# Mutating a nanobody against a Bacillota helix-turn-helix protein

Target, a helix-turn-helix protein from Bacillota: MDLGHNILRLRERKKMTQQALERAARVPQSSISRIEKGTLGNPGIETVKRIATALEVTVNDLLEDSSSGGPSPAT

Starting nanobody: DVQLVESGGGLVQPGGSLRLSCAASGDTGYILRMGWYRQAPGKQRELVATINIYGYTEYADSVKGRFTISRDNAKNTVYLQMNSLRPEDTAVYYCNARVQPSSGRIEDYWGQGTLVTVSS

Predicted starting complex, target first:
């Protein structure tokens, strides 16, 4: 859920469709859709790296649990 | 660090063409995206075009159909083909690279700029 939520949120912030992200990451749109919906349980590390590159974030940014969020961490 | 060196600027008449080049060197590790920005006198720096590591391109509306960005992965070089140039394209053009170092945050690097003047 966190991975898919992060991808959806970041993709929409960049105003990208799933088709645009497919082109930008060279990842099939169907895989992007399944990851965003949480129906693809463990996408491979290469797929995650490609999506992170296209969204211009780190792999860690994609994997980070945004639902744990309250205020920003100190420092 | 990454060093970016632009070339290809100059003086051209309206309707003319120029081709800018930008070569990246140094610790070029993982360059996520390269692109071109421009700054006219008294104005803010604005995006012109970008191309990511997988070849995905984006353009400012003002240059769509006239400018084409491309890259040569073997030379770590990005190009901007500028056609149908107009006086309002006059600016200093800056190369940009967005880089993920092996440790640390994604950072932007900038070239020195190359002047493009479009004047009759």
């Amino acid at each position: 859920m966190d991975l898919g939520h992060n991808i959806l949120r970041l993709r929409e912030r960049k105003k990208m469709t799933q088709q645009a992200l497919e082109r930008a990451a060279r990842v099939p749109q169907s895989s992007i859709s399944r990851i965003e919906k949480g129906t693809l349980g463990n996408p491979g590390i290469e797929t995650v790296k490609r999506i992170a590159t296209a969204l211009e974030v780190t792999v860690n940014d994609l994997l980070e649990d945004s639902s744990s969020g309250g205020p920003s961490p100190a420092t | 660090d990454v060093q970016l060196v632009e070339s290809g600027g100059g003086l051209v008449q309206p309707g003319g063409s120029l081709r800018l080049s930008c070569a990246a060197s140094g610790d070029t590790g993982y360059i996520l995206r390269m692109g071109w920005y421009r700054q006219a006198p008294g104005k803010q720096r604005e995006l012109v075009a970008t191309i990511n590591i997988y070849g995905y391109t984006e353009y400012a509306d003002s240059v769509k159909g006239r400018f084409t960005i491309s890259r040569d992965n073997a030379k770590n070089t990005v190009y901007l083909q500028m056609n149908s140039l107009r006086p309002e394209d006059t600016a200093v053009y800056y190369c940009n690279a967005r880089v993920q170092p092996s440790s640390g945050r994604i950072e932007d690097y900038w070239g020195q700029g190359t002047l493009v003047t479009v004047s009759s």

The target's site comprised two helical patches, one around Arg23 and Ala24 and one around Arg50 and Thr53, plus loop residues Arg26, Glu56, Val57 and Thr58. All three nanobody CDRs reached it. Numbering is sequential along each chain, with no antibody scheme applied.

Every structure and binding effect here was computed, not measured. Each mutant was built from and compared with the parent sequence, the best nanobody so far, and its mutations were dropped unless stated otherwise.

## 1. N52G

Asn52 in CDR2 hydrogen-bonded to the backbone of target Ala24. With glycine swapped in, the nanobody was predicted to be a much weaker binder. No reliable pose emerged. Glycine has no side chain to make that bond, and may also have loosened the loop.

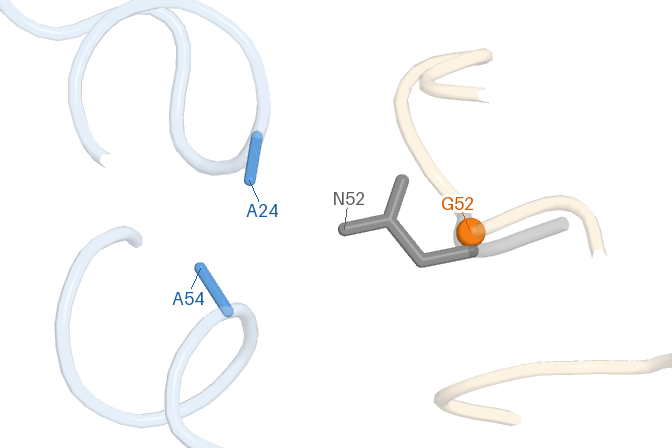
N52G near target Ala24 and Ala54, with the old side chain gray, the new one orange and target residues blue. Only one of the repeated predictions is pictured each time, with dashes for its possible hydrogen bonds; only those that persist from model to model count as bonds in the text.

## 2. Y30D, L32F, V99A, Q100I

In CDR1, Tyr30 and Leu32 lay against target Thr53, Tyr30 also hydrogen-bonding to it. In CDR3, Val99 made no lasting contact and Gln100 grazed target Thr58. This mutant's interface was predicted to bind far worse. Its placement was uncertain; disturbed packing around Thr53 is one possible cause.

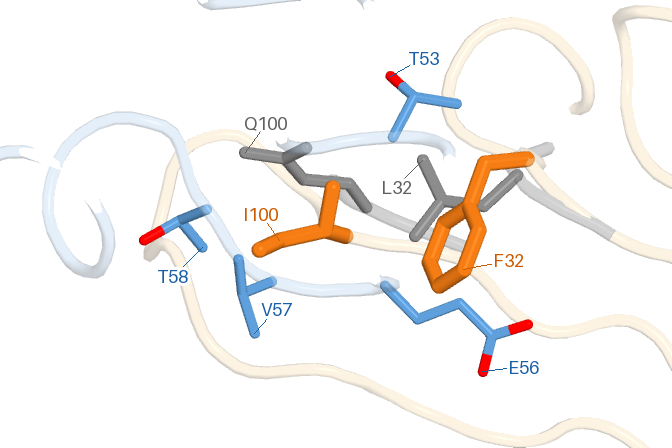
L32F and Q100I overlaid on the parent pose, near target Thr53, Glu56, Val57 and Thr58.

## 3. Y30W, Y54R

Tyr30 held target Thr53. Tyr54 in CDR2 nestled among target Ala25, Arg26, Arg50 and Thr53, its backbone hydrogen-bonding to Arg26. The change hurt predicted binding badly. The complex could not be modelled reliably. Arginine may have been repelled by the target's arginines, though the bulkier tryptophan could also have contributed.

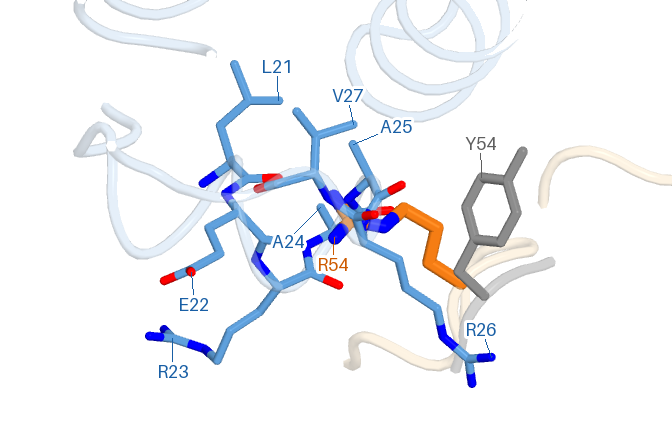
Y54R overlaid on the parent pose, near target Ala24, Ala25 and Arg26.

## 4. Y54D

Here only Tyr54 changed, the ring lying against target Arg26 and Arg50. Aspartate seemed to do severe harm to modelled binding. No dependable pose remained. Although its charge complements arginine, such a short side chain probably could not replace the ring's packing.

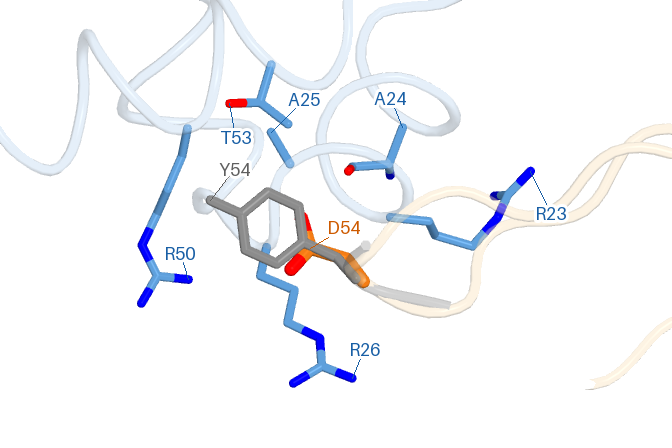
Y54D overlaid on the parent pose, near target Arg26, Arg50 and Thr53.

## 5. N52V, R98N, Q100L, I106L

Asn52 bonded to target Ala24. In CDR3, Arg98 formed a salt bridge with target Glu56, Gln100 brushed Thr58, and Ile106 rested on target Val57 and Thr58. The net result was far poorer predicted binding. The pose became uncertain, plausibly because a hydrogen bond donor and a positive charge disappeared together.

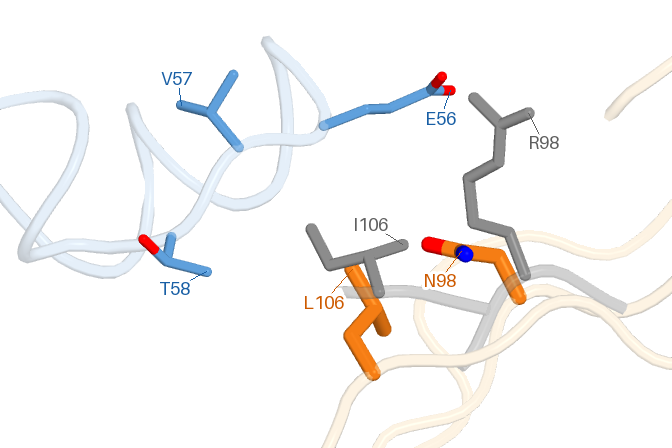
I106L and R98N overlaid on the parent pose, near target Glu56, Val57 and Thr58.

## 6. R33Y, N52S

Arg33 in CDR1 made the other salt bridge to target Glu56, while Asn52 reached the backbone of target Ala24. These swaps left a much weaker predicted binder. It had no trustworthy pose. Tyrosine lacks the charge and serine may be too short; either could have mattered.

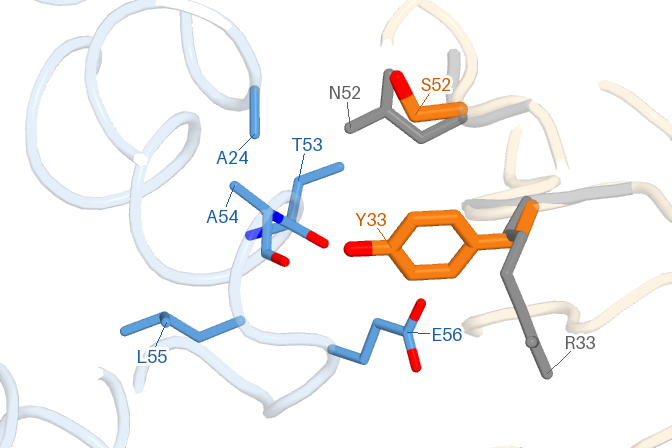
R33Y and N52S overlaid on the parent pose, near target Ala24 and Glu56.

## 7. Y30M, R33K, Y54W, Y56L

Tyr30 contacted target Thr53, Arg33 paired with target Glu56, and Tyr54 lay against the target's Arg26 and Arg50. Tyr56 in CDR2 covered target Met16, Arg23 and Ala24. The resulting interface was expected to bind far worse. It could not be positioned reliably. Replacing three tyrosines at once probably spoiled the fit.

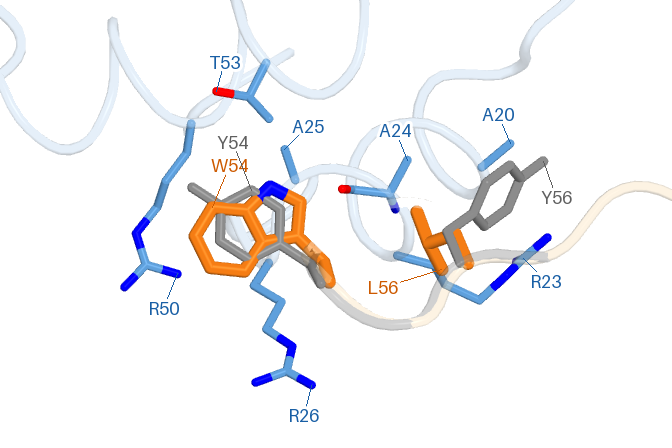
Y54W and Y56L overlaid on the parent pose, near target Arg23, Ala24, Arg26 and Arg50.

## 8. N52I, Y54R

Both positions are in CDR2, where Asn52 bonded to target Ala24 and Tyr54 sat beside target Arg26 and Arg50. The change sharply reduced predicted binding. No convincing pose was found. Isoleucine's side chain cannot hydrogen-bond, and arginine again brought like charges together, so both were suspects.

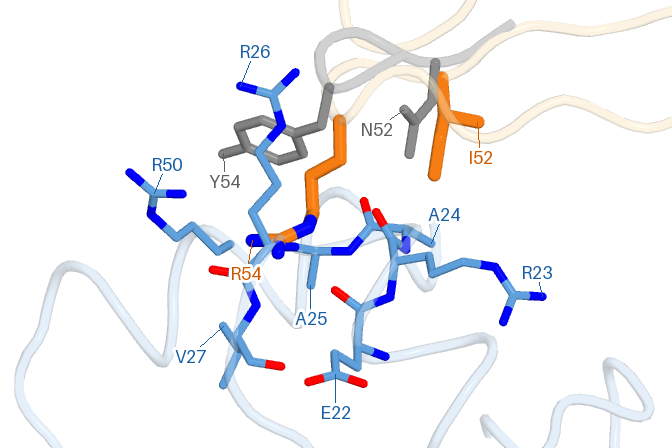
Y54R and N52I overlaid on the parent pose, near target Ala24, Arg26 and Arg50.

## 9. R33K

Arg33 lay against target Glu56 in a salt bridge. Lysine seemed to make little difference to predicted binding, and the parent sequence kept arginine. Lys33 preserved both the packing and the bridge, suggesting that a long, positive side chain was sufficient here.

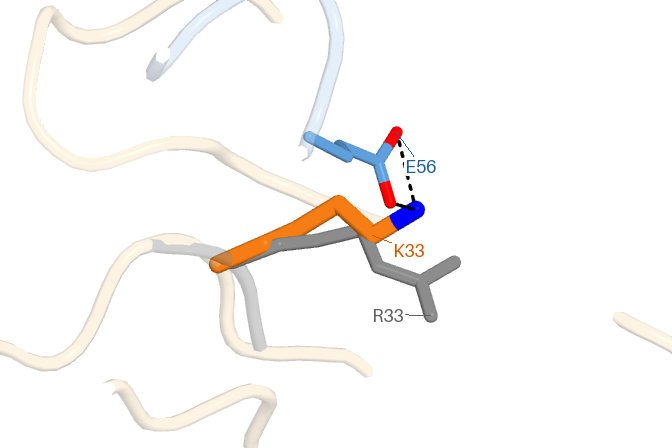
R33K beside target Glu56.

## 10. Y54L

The nanobody's Tyr54 touched target Ala25, Arg26, Arg50 and Thr53. Leucine gave far poorer computed binding. The pose was no longer well defined. Hydrophobicity alone was apparently not enough, perhaps because a branched side chain cannot lie against arginines as a flat ring can.

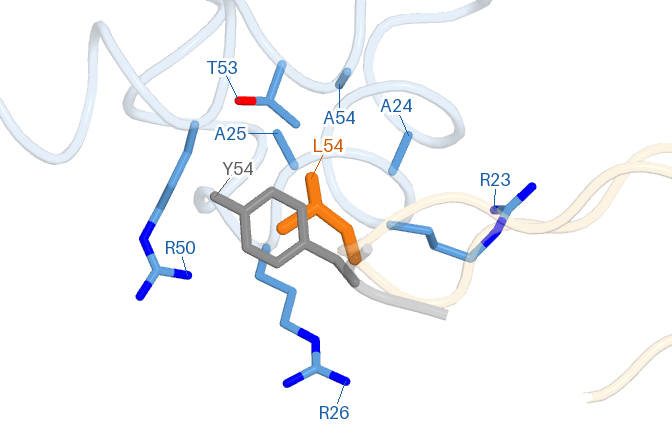
Y54L overlaid on the parent pose, near target Ala25, Arg26, Arg50 and Thr53.

## 11. Y56V

The nanobody's Tyr56 spread over target Met16, Arg23 and Ala24. With valine there, it became a much weaker predicted binder. No reliable placement was found. Valine was probably too small to cover this helical surface.

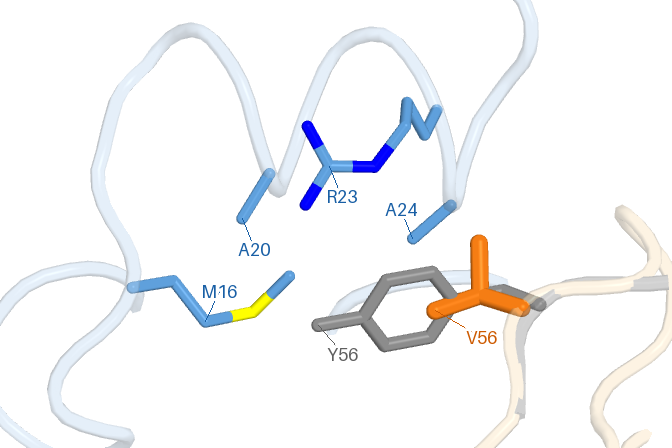
Y56V overlaid on the parent pose, near target Met16, Arg23 and Ala24.

## 12. R33H, R98H

These two arginines converged on target Glu56 from CDR1 and CDR3. The double mutant's interface was modelled as binding far worse. Its pose was uncertain. Histidine is shorter and mostly uncharged at neutral pH, so both salt bridges were probably lost.

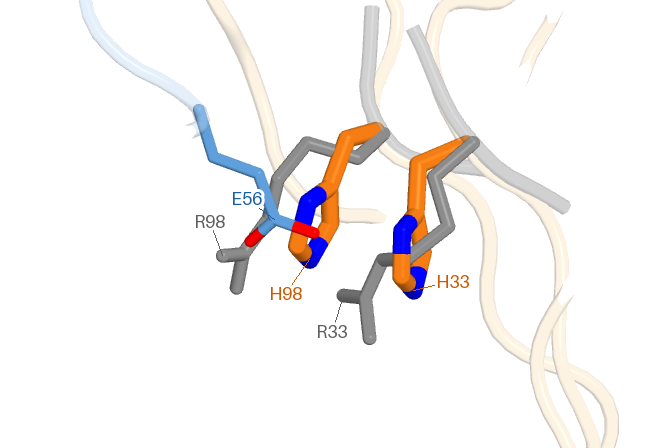
R33H and R98H near target Glu56.

## 13. R33H, Y54E, Y56D, I106N

Arg33 paired with target Glu56, Tyr54 and Tyr56 covered the target's surface around Arg23, Arg26 and Arg50, and Ile106 lay on target Val57 and Thr58. These changes greatly hurt predicted binding. No credible pose survived. Added negative charge apparently could not offset so much lost packing and the missing arginine.

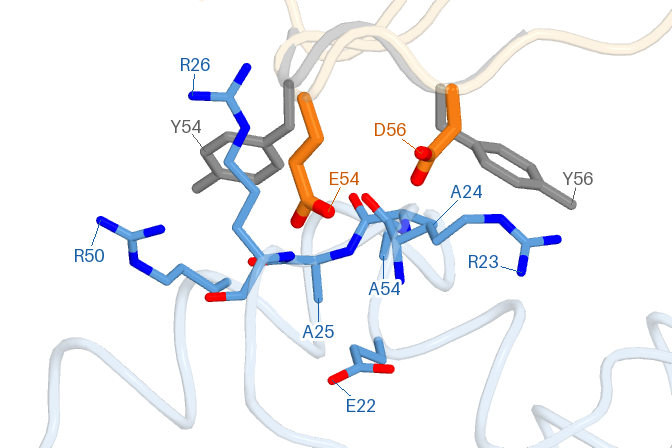
Y54E and Y56D overlaid on the parent pose, near target Arg23, Arg26 and Arg50.

## 14. Y54T

The nanobody's Tyr54 spanned the target's two patches, from Ala25 to Thr53. Threonine appeared very damaging to predicted binding. The complex was left poorly defined. A hydroxyl on a short side chain seemed no substitute for the ring.

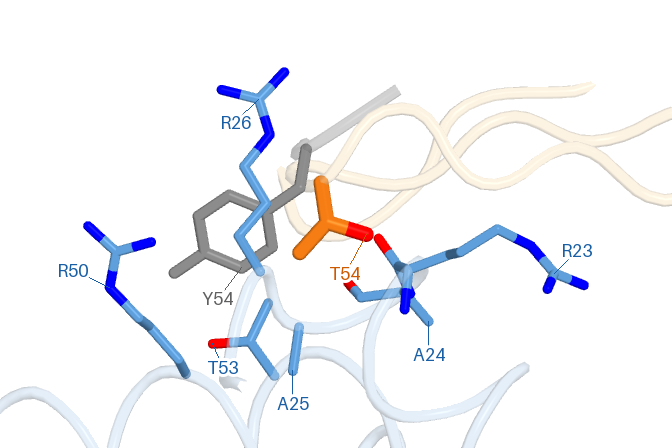
Y54T overlaid on the parent pose, near target Ala25, Arg26, Arg50 and Thr53.

## 15. I53S, Y54W

In CDR2, Ile53 only skimmed target Thr53, while Tyr54 sat against it and the target's Arg26 and Arg50. The upshot was much poorer predicted binding. There was no dependable pose. Tryptophan may have been too large, or serine may have unsettled the loop.

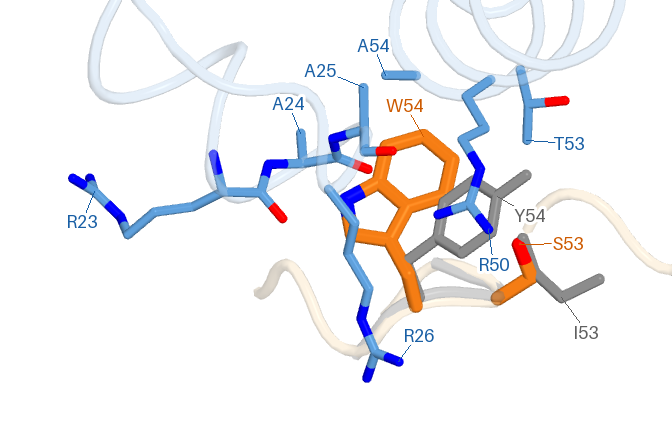
Y54W and I53S overlaid on the parent pose, near target Arg26, Arg50 and Thr53.

## 16. L32M, Y54F

Leu32 leaned on target Thr53, and Tyr54 lay among target Ala25, Arg26, Arg50 and Thr53. These swaps made a stronger predicted binder, which became the parent sequence.

Met32 kept Thr53 and also reached target Glu56. Phe54 retained the tyrosine's contacts, including the backbone hydrogen bond to Arg26, so the hydroxyl appeared dispensable. Methionine's flexible reach may have helped, but neither mutation was tested alone.

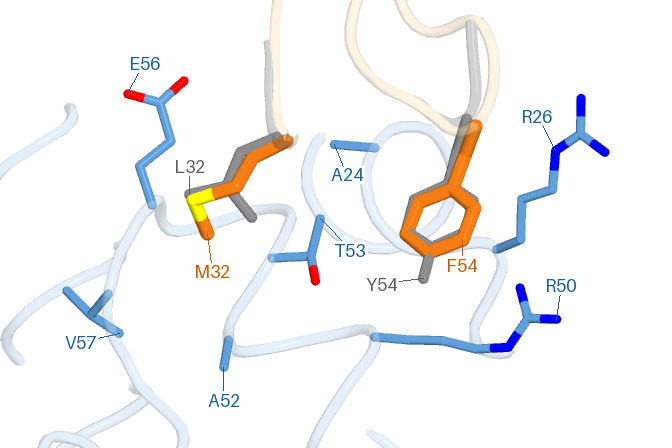
Y54F and L32M near target Arg26, Arg50, Thr53 and Glu56.

## 17. R33K, F54L, Y56F, Q100L

Arg33 bridged to target Glu56, and Phe54 lay against target Arg26 and Arg50. Tyr56 now covered target Arg23 and Ala24, while Gln100 grazed target Val57 and Thr58. This interface was predicted to bind far worse. It lacked a reliable pose. Leucine at 54 was the likeliest cause, having been so damaging alone in mutant 10.

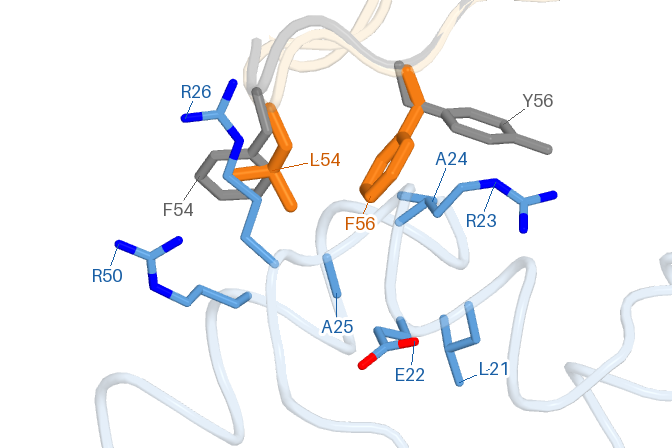
F54L and Y56F overlaid on the parent pose, near target Arg23, Ala24, Arg26 and Arg50.

## 18. P101N

Pro101 in CDR3 had no persistent contact with the target. The change helped predicted binding and entered the parent sequence. Asn101 made no lasting contact either, so contacts did not explain the gain. Removing proline may have let the loop settle differently.

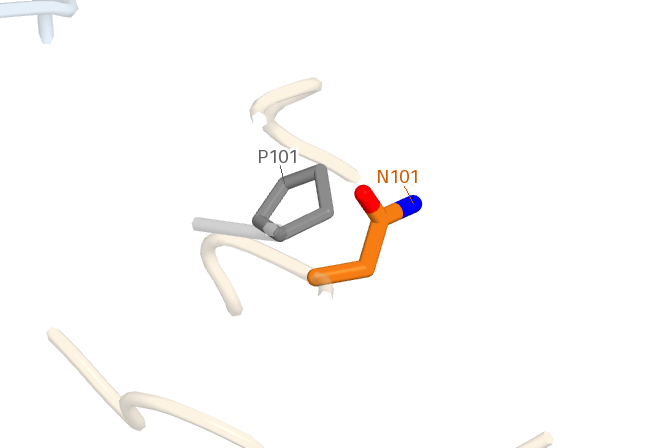
P101N, with no target residue close enough to be drawn.

## 19. I31F, G55Y, Q100E, S102G

Ile31 in CDR1, Gly55 in CDR2 and Ser102 in CDR3 made no sustained target contacts, and Gln100 brushed target Thr58. Together the mutations seemed to help predicted binding, and all four were kept.

Glu100 formed a new salt bridge with target Lys49, and Tyr55 lightly touched target Arg26. Phe31 and Gly102 still had no steady contact. The charge pair is a plausible explanation, though it was never isolated.

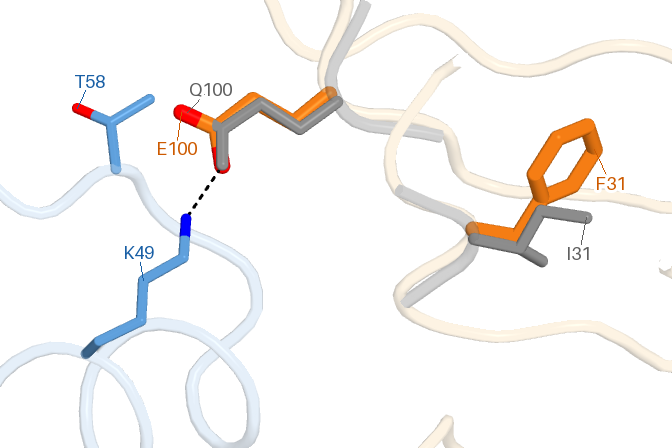
Q100E and I31F, with target Lys49 and Thr58.

## What this target wants

Mutant 19 was the best design, with a confidently modelled interface and predicted binding far better than at the start. It carried I31F, L32M, Y54F, G55Y, Q100E, P101N and S102G.

Final nanobody: DVQLVESGGGLVQPGGSLRLSCAASGDTGYFMRMGWYRQAPGKQRELVATINIFYYTEYADSVKGRFTISRDNAKNTVYLQMNSLRPEDTAVYYCNARVENGSGRIEDYWGQGTLVTVSS

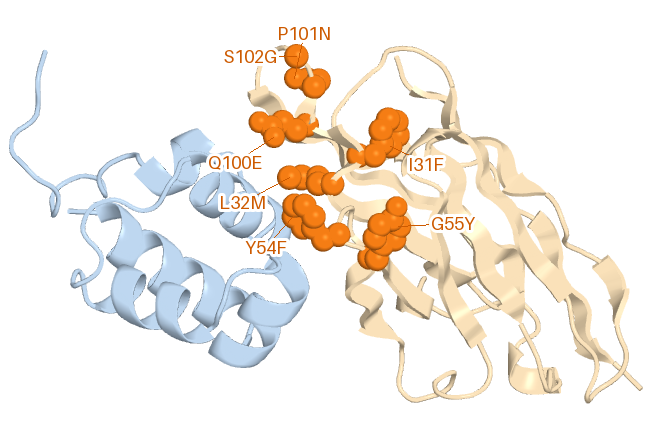
The final complex, with the target pale blue, the nanobody pale orange and side chains that differ from the start as orange spheres.

The predictions favored phenylalanine or tyrosine at nanobody position 54, against the target's Arg26 and Arg50. Alongside it, they favored Asn52 bonding to the backbone of target Ala24, and Tyr56 covering target Arg23 and Ala24. They also favored long, positive side chains facing target Glu56: arginine or lysine at 33, with Arg98 retained.

Tyr30 and Met32 on target Thr53, Ile106 on target Val57 and Thr58, and Glu100 opposite target Lys49 completed the interface, although their individual contributions were untested. Away from the contacts, asparagine was preferred to proline at 101.

The predictions argued against aspartate, leucine or threonine at nanobody position 54, glycine at 52, valine at 56, and replacing Arg33 and Arg98 together with histidine. Arginine, glutamate and tryptophan at 54 also fared poorly, but were only tried alongside other mutations.